The site on this Roadblock/LAMTOR2 domain-containing protein posed a mixed chemical problem. Its helices and strands set greasy side chains beside charged ones, while its loops offered backbone groups in need of hydrogen-bond partners. A binder had to cover the nonpolar surface without stranding the polar atoms around it.

The target sequence: MPGIDECLLEAMRLPGARGAALVDWTSGLALGSVGEFPGGDAEAAATEAAELARLAAEQRAFAPEHPNSPESPGSSAADDGHSVEDLIISNRDSYHLLRFVRTDFDSSVFLHVWLGRRDGNLALARIRLEEMAGKLVLG

The starting binder, a 116-residue nanobody: QVQLQESGGGLVQPGGSLRLSCAASGDISSIDMEGWYRQSPGKQRELVATIFSDGRIAHVYSVKGRFTISRENAKNAWYLQMNSLKPEDTGVYYCHALFEDDTESWGQGTQVTVSS

The predicted pose of the binder on its target:
Amino acid sequence: MPGIDECLLEAMRLPGARGAALVDWTSGLALGSVGEFPGGDAEAAATEAAELARLAAEQRAFAPEHPNSPESPGSSAADDGHSVEDLIISNRDSYHLLRFVRTDFDSSVFLHVWLGRRDGNLALARIRLEEMAGKLVLG
Amino acid sequence: QVQLQESGGGLVQPGGSLRLSCAASGDISSIDMEGWYRQSPGKQRELVATIFSDGRIAHVYSVKGRFTISRENAKNAWYLQMNSLKPEDTGVYYCHALFEDDTESWGQGTQVTVSS
């Protein structure tokens, strides 16, 4: 498998990146972390981000297609149990991006990146995180 | 071609300190990040720390508080200060440079042995 550290270092190449982690929301544990997170406690940050990721993945309000919608017969949504691709939290001075990673197994992981708002580029970060998540799935 | 040469490895007691140096020669104008990796016996090479061209520093948390990466631009060198060394830190340490065009340079490695 490509190293988790290599993926996180690539995330840190994003303009304005302050920290990056790969988190399993079923355990709330970071599988790897690089850089900084608010409060200086990567374990606490991972636990809190995992709760948000789990809730987003489970909330019906964010589903892109309703199962009984007459306008979407035979939905072609992804088969991974949820359709949320990422979460973006915009703070006054920073962004947090949580990018779900598809796996062939029932593991529930996401890539968390913390960016400075002034130095960061949100559109670029979304594109690059999608690419990075794809590499993890293939490795 | 950029060449990288490590120095400063050796044998040290548990709890001791070492300072690794990486000297770069050649055209370093497009280096995007400089860093250190290590390979312990029987394990894969792993990232230790990186400095980006804009000055941001990233340590893996397993060495946070014990190891510090720094850079001296006037000498085209970067360093790894290793404090509170443990036998688990034993391995070959490599300096690494990644360029803006995504090409890489690696040093040949320097042995660090923490004897218990």

Numbering is sequential along each chain and follows no antibody scheme. Every structure and binding change here was computed, and none was observed in an experiment.

At the start, the binder's M33, L47, T50 and F52 lay against a helix bearing the target's D5, L9, M12 and R13. Binder D32 and D102 formed salt bridges with R13, R56 reached the target's backbone, and framework residues Y61 and K64 met the loop around target G35 and E36. Each trial mutated the template, meaning the best design so far. All mutations were in the binder.

## Trial 1

For R56->Q with D102->N, the predicted call was far worse. In CDR2, R56 had hydrogen-bonded to the backbone of target M12, L14 and A17, while D102 in CDR3 had paired with R13. Neutral amides can hydrogen-bond but cannot form salt bridges. The variant could not be placed reliably, and neither mutation could be blamed alone.

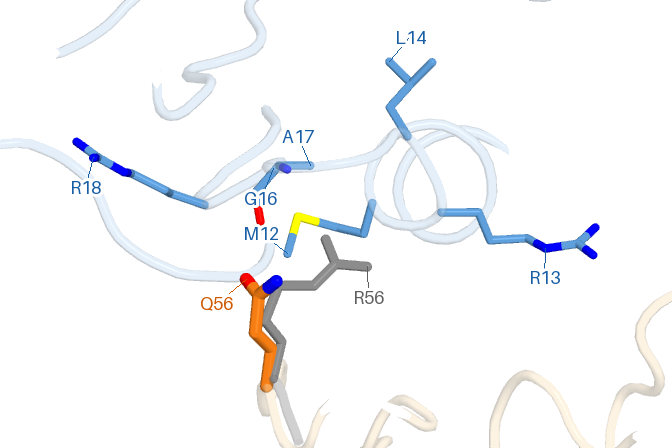
R56->Q overlaid on the earlier pose near target M12, L14 and A17, with the old side chain gray, the new one orange and target residues blue. Throughout, dashed lines are the polar contacts of just the one model drawn; the text counts only contacts that most of the models share.

## Trial 2

Under F52->L and A58->S, both in CDR2, the modelled interface became weaker. F52 had rested on target M12 and R13, and A58 had grazed M12, V34 and G35. A lost ring or a hydroxyl beside nonpolar surface might have been responsible, but the pose was too uncertain to tell.

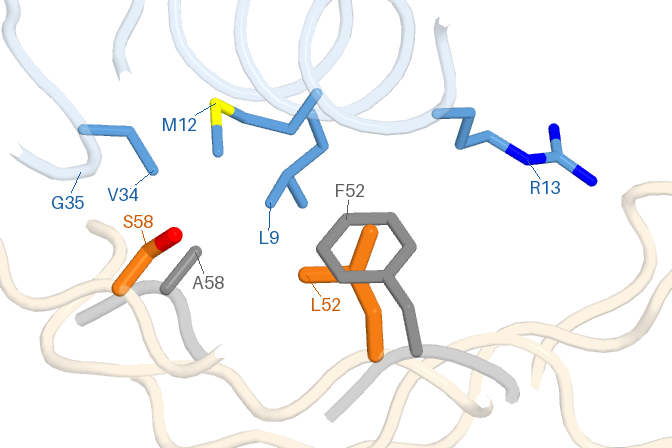
F52->L and A58->S near target M12, R13, V34 and G35.

## Trial 3

The binding prediction for R56->W with D102->Y was a large loss. Bulky, uncharged rings replaced both the donor to the target's backbone and an acid paired with R13. No dependable pose emerged, so crowding and lost polar contacts both remained possible causes.

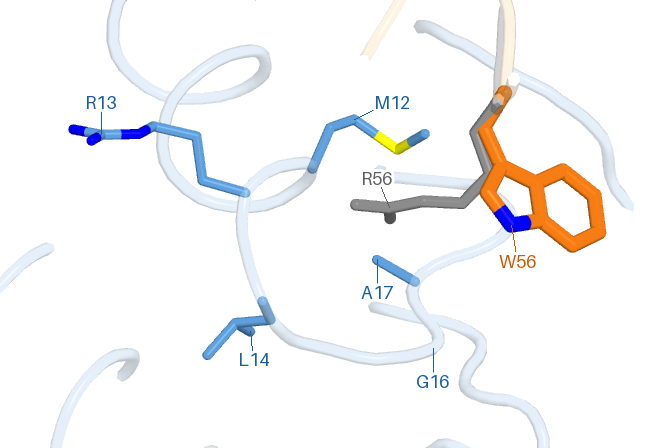
R56->W overlaid on the earlier pose, beside target M12, L14 and A17.

## Trial 4

Once M33->Q and D102->L were made, the binder was expected to grip far more loosely than the template. M33 in CDR1 had covered target L9 and R13. The pair put an amide where a greasy chain had been and removed an acid facing R13, plausibly a mismatch on both sides, though the binding geometry was unresolved.

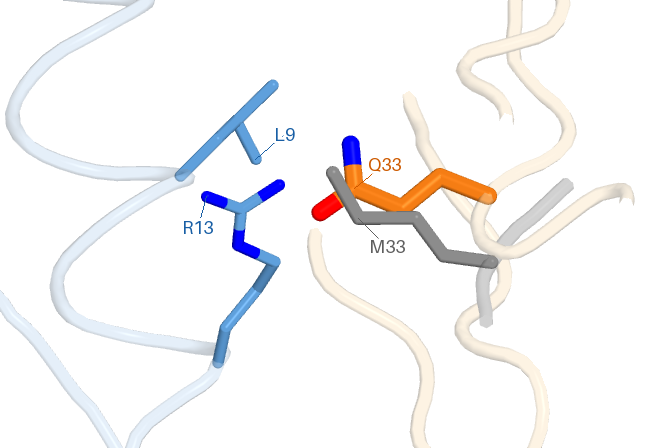
M33->Q beside target L9 and R13.

## Trial 5

R56->K with F99->Y drew a better call from the calculation. K56 kept hydrogen bonds to the backbone of target M12 and A17, gave up L14, and now lay against M12. Lysine seemed to offer both a charged tip and a useful hydrocarbon stem. In CDR3, Y99 only brushed R13, as F99 had. Their shares could not be separated here, and both entered the template.

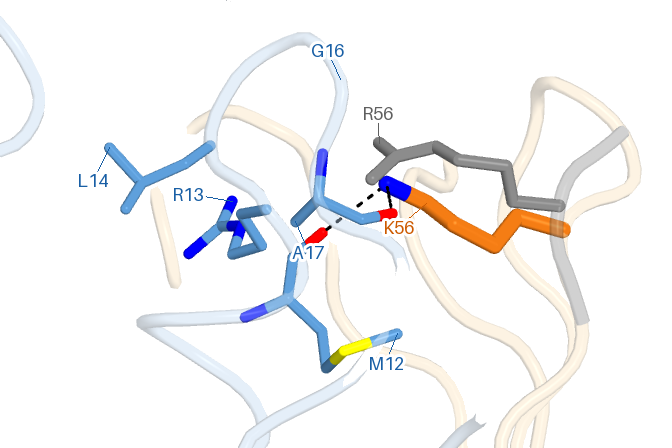
R56->K beside target M12, L14 and A17.

## Trial 6

Under M33->F and A58->N, the predicted interface became much weaker. M33 had leaned on target L9, and A58 had sat at the edge of M12, V34 and G35. The rigid ring or the larger amide may have fitted poorly, but there was no trustworthy pose to check.

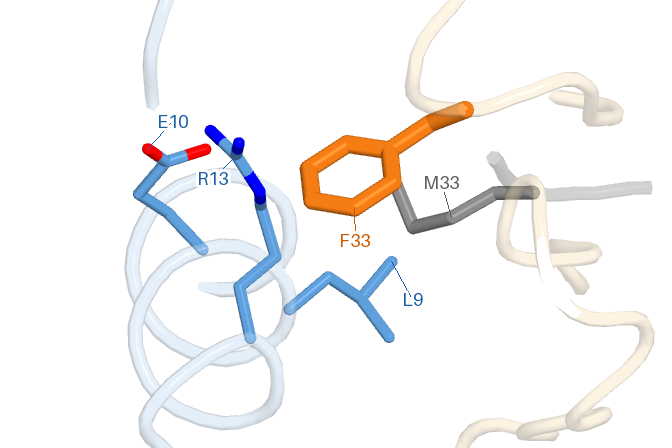
M33->F near target L9, E10 and R13.

## Trial 7

The computed binding call for F52->V was a loss. Where the ring had covered target M12 and R13, valine only skimmed M12. Binder L98 settled against R13 without making up the difference. This lone mutation suggested that position 52 needed reach and surface area as well as hydrophobicity.

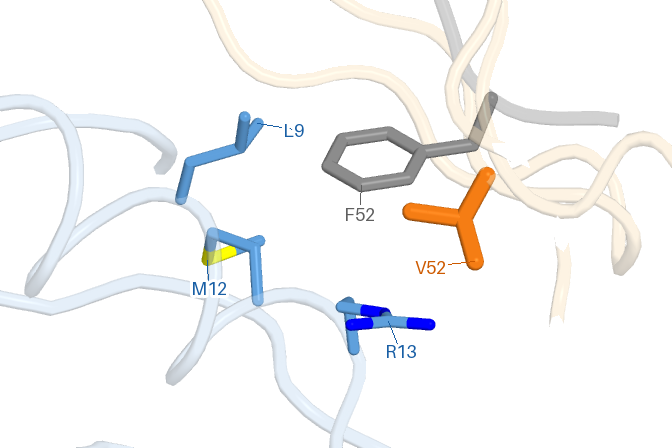
F52->V near target L9, M12 and R13.

## Trial 8

With F52->L and Y99->Q, the binder was predicted to hold far more loosely than the template. The ring over target M12 and R13 was gone, as was the ring on the fringe of R13. Leucine had again appeared in a variant with no settled pose, but again alongside another mutation.

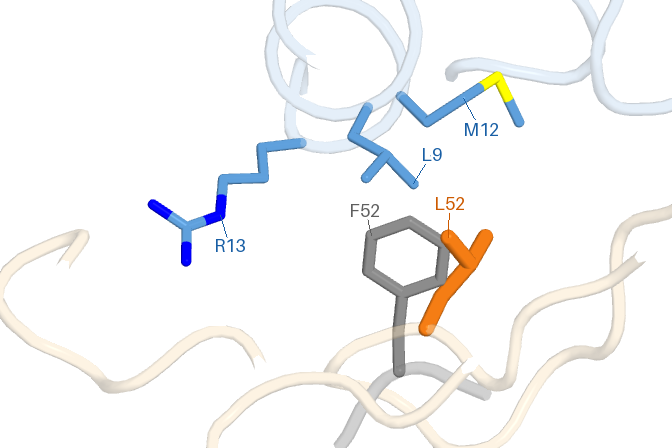
F52->L near target L9, M12 and R13.

## Trial 9

For Y99->S with D102->E, the modelled call was about the same. S99 lost the faint contact with target R13, while E102 preserved the salt bridge, suggesting that either acid could serve. Binder M33 no longer rested on L9, nor K56 on M12, with no clear net cost. The template was retained.

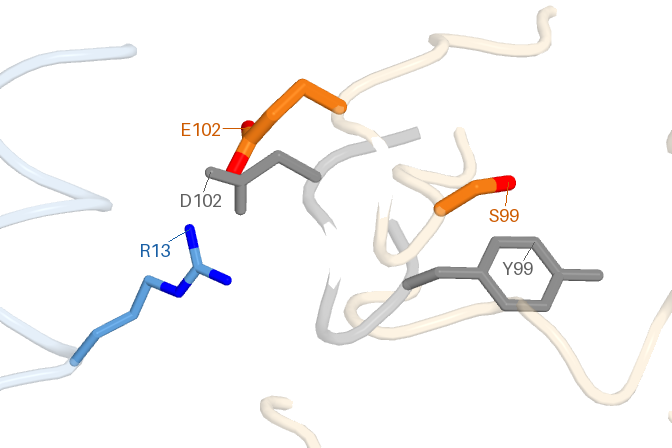
D102->E and Y99->S with target R13.

## Trial 10

Under F52->Y and A58->F, the computed interface became far weaker. One mutation added a hydroxyl to the ring on target M12 and R13; the other put a whole ring where a methyl had approached M12 and V34. Crowding was plausible, but the placement was too doubtful to confirm it.

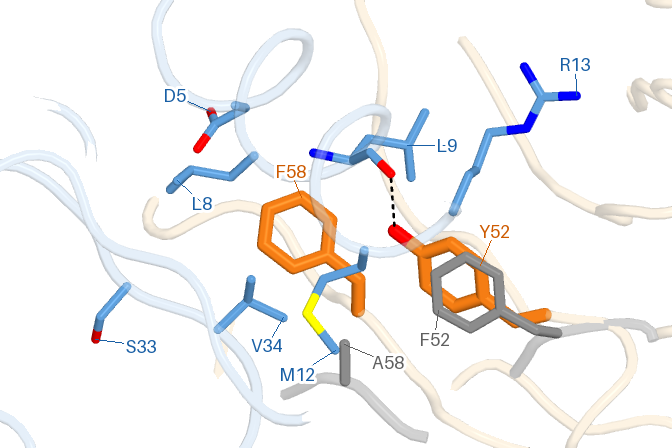
F52->Y and A58->F near target L9, M12, R13 and V34.

## Trial 11

The binding prediction for E34->A with L98->I was a gain. Binder position 34, in CDR1, had no stable target contact before or after, and I98 in CDR3 just grazed R13, as leucine had. Shedding an acid near an acidic site might have helped, but the contacts did not explain the result. Both mutations were carried forward.

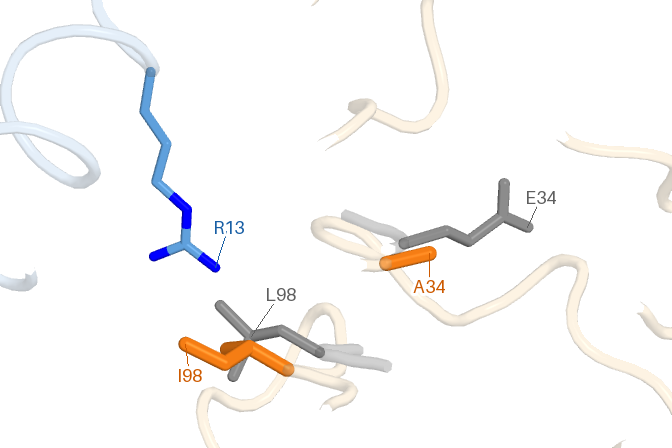
E34->A and L98->I with target R13.

## Trial 12

Once T50->Q and A58->G were made, the expected grip was far looser than the template's. T50 in CDR2 had sat against target L9, and A58 by now nestled against M12 and V34. Glutamine brought a longer polar chain, while glycine removed the methyl and freed the backbone. Either could have mattered, as no reliable pose was found.

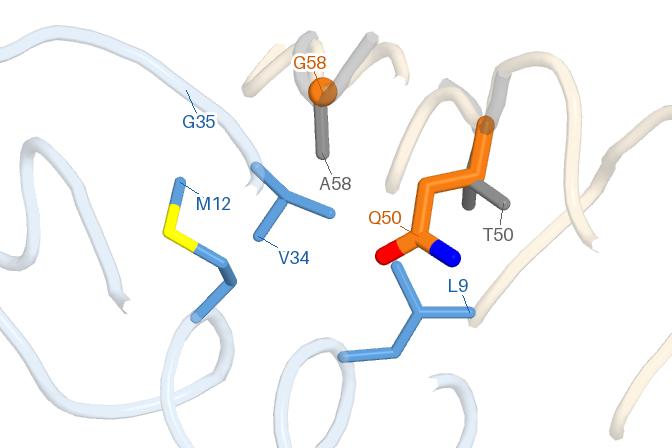
T50->Q and A58->G overlaid on the earlier pose, near target L9, M12 and V34.

## Trial 13

For H59->I, the predicted call was better. This CDR2 residue made a main-chain hydrogen bond with target G35 both before and after, so no new contact accounted for the gain. A beta-branched side chain might have steadied the extended backbone presenting that bond. I59 joined the template.

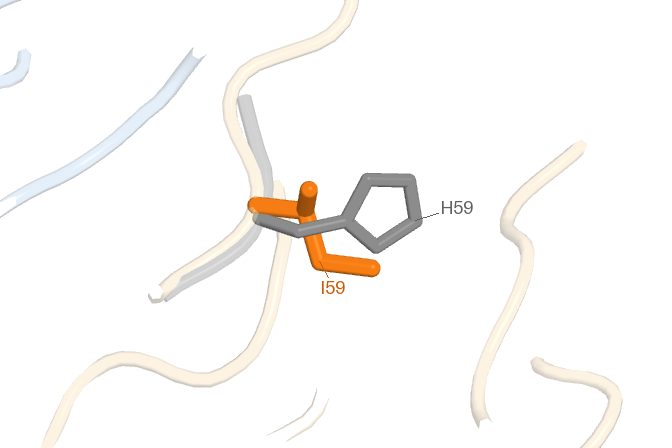
H59->I, with no target residue close enough to be drawn.

## Trial 14

Under A34->M and I59->H, the modelled interface became weaker. Binder M34 found no lasting target contact, just as alanine had found none, and H59 kept the main-chain bond to target G35. The loss was consistent with undoing the previous trial, leaving methionine's own effect unknown.

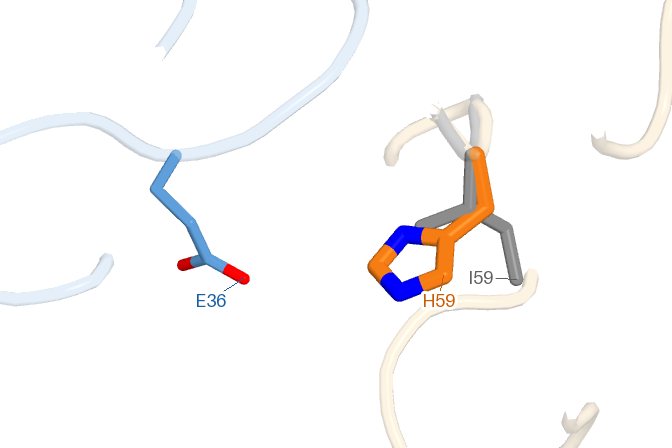
I59->H near target E36.

## Trial 15

The computed binding call for K56->R was a large loss. In this template, K56 had bonded to the backbone of target M12 and L14 while lying along M12. Arginine bonded to M12 and A17 without that packing, and binder Y61 lost its main-chain bond to target S33. Positive charge was evidently not enough; the broad guanidinium may have shifted the fit.

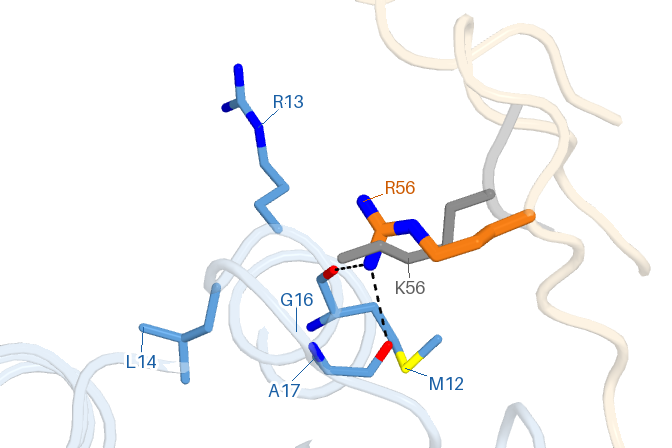
K56->R beside target M12, L14 and A17.

## Trial 16

With F52->M and I59->V, the binder was predicted to grip more loosely than the template. M52 still covered target M12 but let go of R13, and binder A58 lost its packing against target V34. V59 preserved the bond to G35. The missing ring was a likely cause, though the pair left that open.

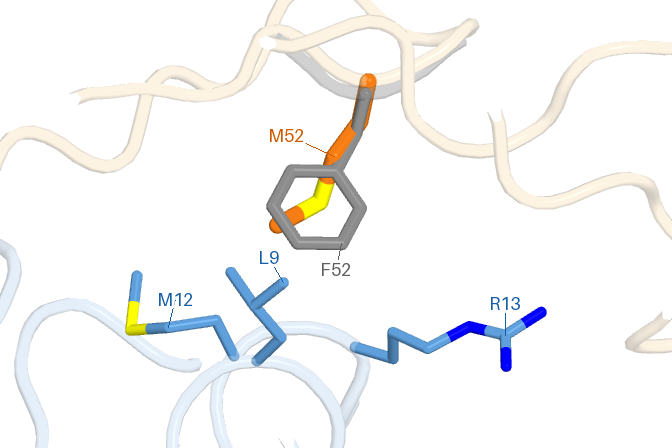
F52->M near target L9, M12 and R13.

## Trial 17

For K56->V, the calculated call was far worse. Valine had no side-chain donor for the backbone of target M12 and L14, and it scarcely reached M12. Binder A58 also slipped off target V34, while new packing of K64 on target E36 did not compensate. Lysine's length and amino group both appeared to matter.

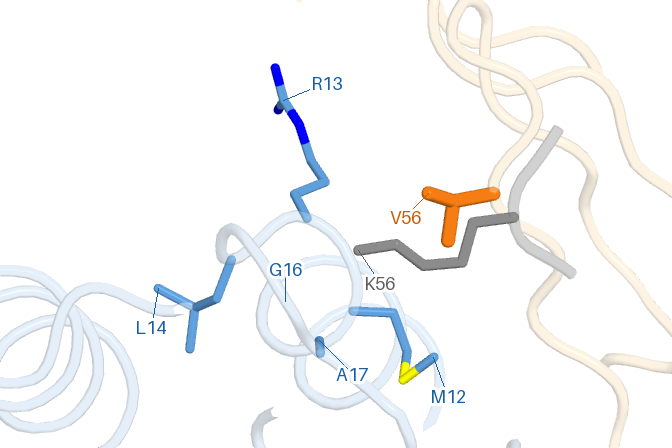
K56->V near target M12, L14 and A17.

## Trial 18

Under F52->M alone, the predicted interface became weaker. Methionine kept the contact with target M12 and lost R13, showing that this mutation could be costly without I59->V. A flat aromatic face probably suited the arginine better than a flexible chain did.

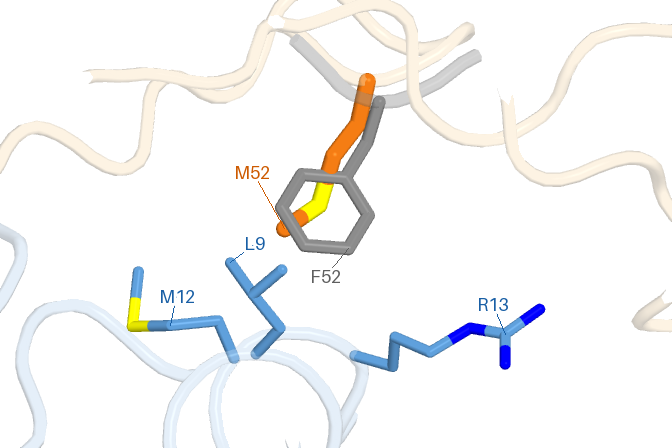
F52->M as a single mutation, near target L9, M12 and R13.

## What the target wanted

The best design came from trial 13 and carried E34->A, R56->K, H59->I, L98->I and F99->Y. It was predicted to bind far better than the start, with a confidently modelled interface.

Its sequence: QVQLQESGGGLVQPGGSLRLSCAASGDISSIDMAGWYRQSPGKQRELVATIFSDGKIAIVYSVKGRFTISRENAKNAWYLQMNSLKPEDTGVYYCHAIYEDDTESWGQGTQVTVSS

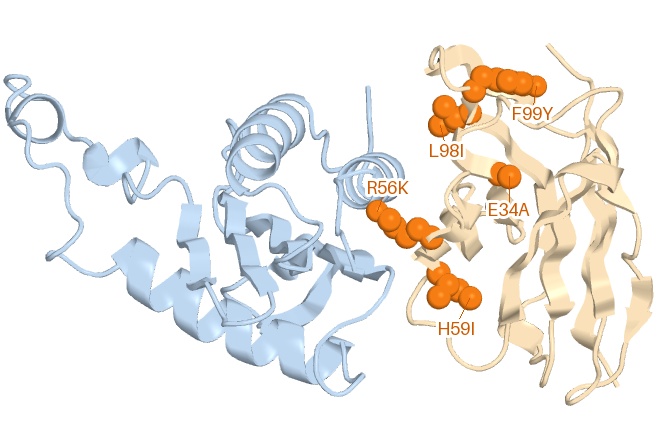
The final complex, with the target pale blue, the binder pale orange and the side chains that differ from the start as orange spheres.

The predictions favored phenylalanine at binder position 52, spanning target M12 and R13, and lysine at 56, bonding to the backbone while lying along M12. They preferred isoleucine to histidine at 59 and, jointly, A34 with I98, for reasons the contacts did not reveal.

Evidence from paired mutations more tentatively favored an acid at 102 for target R13, methionine at 33 and threonine at 50 over L9, and a small alanine at 58 against M12 and V34. Position 99 seemed peripheral. Binder D32, L47, Y61 and K64 also supported the modelled interface but were never varied.

The predictions argued against valine or methionine at 52 and arginine or valine at 56. Removing the charge at 102 or replacing alanine at 58 also looked risky, although each was tried only alongside another mutation.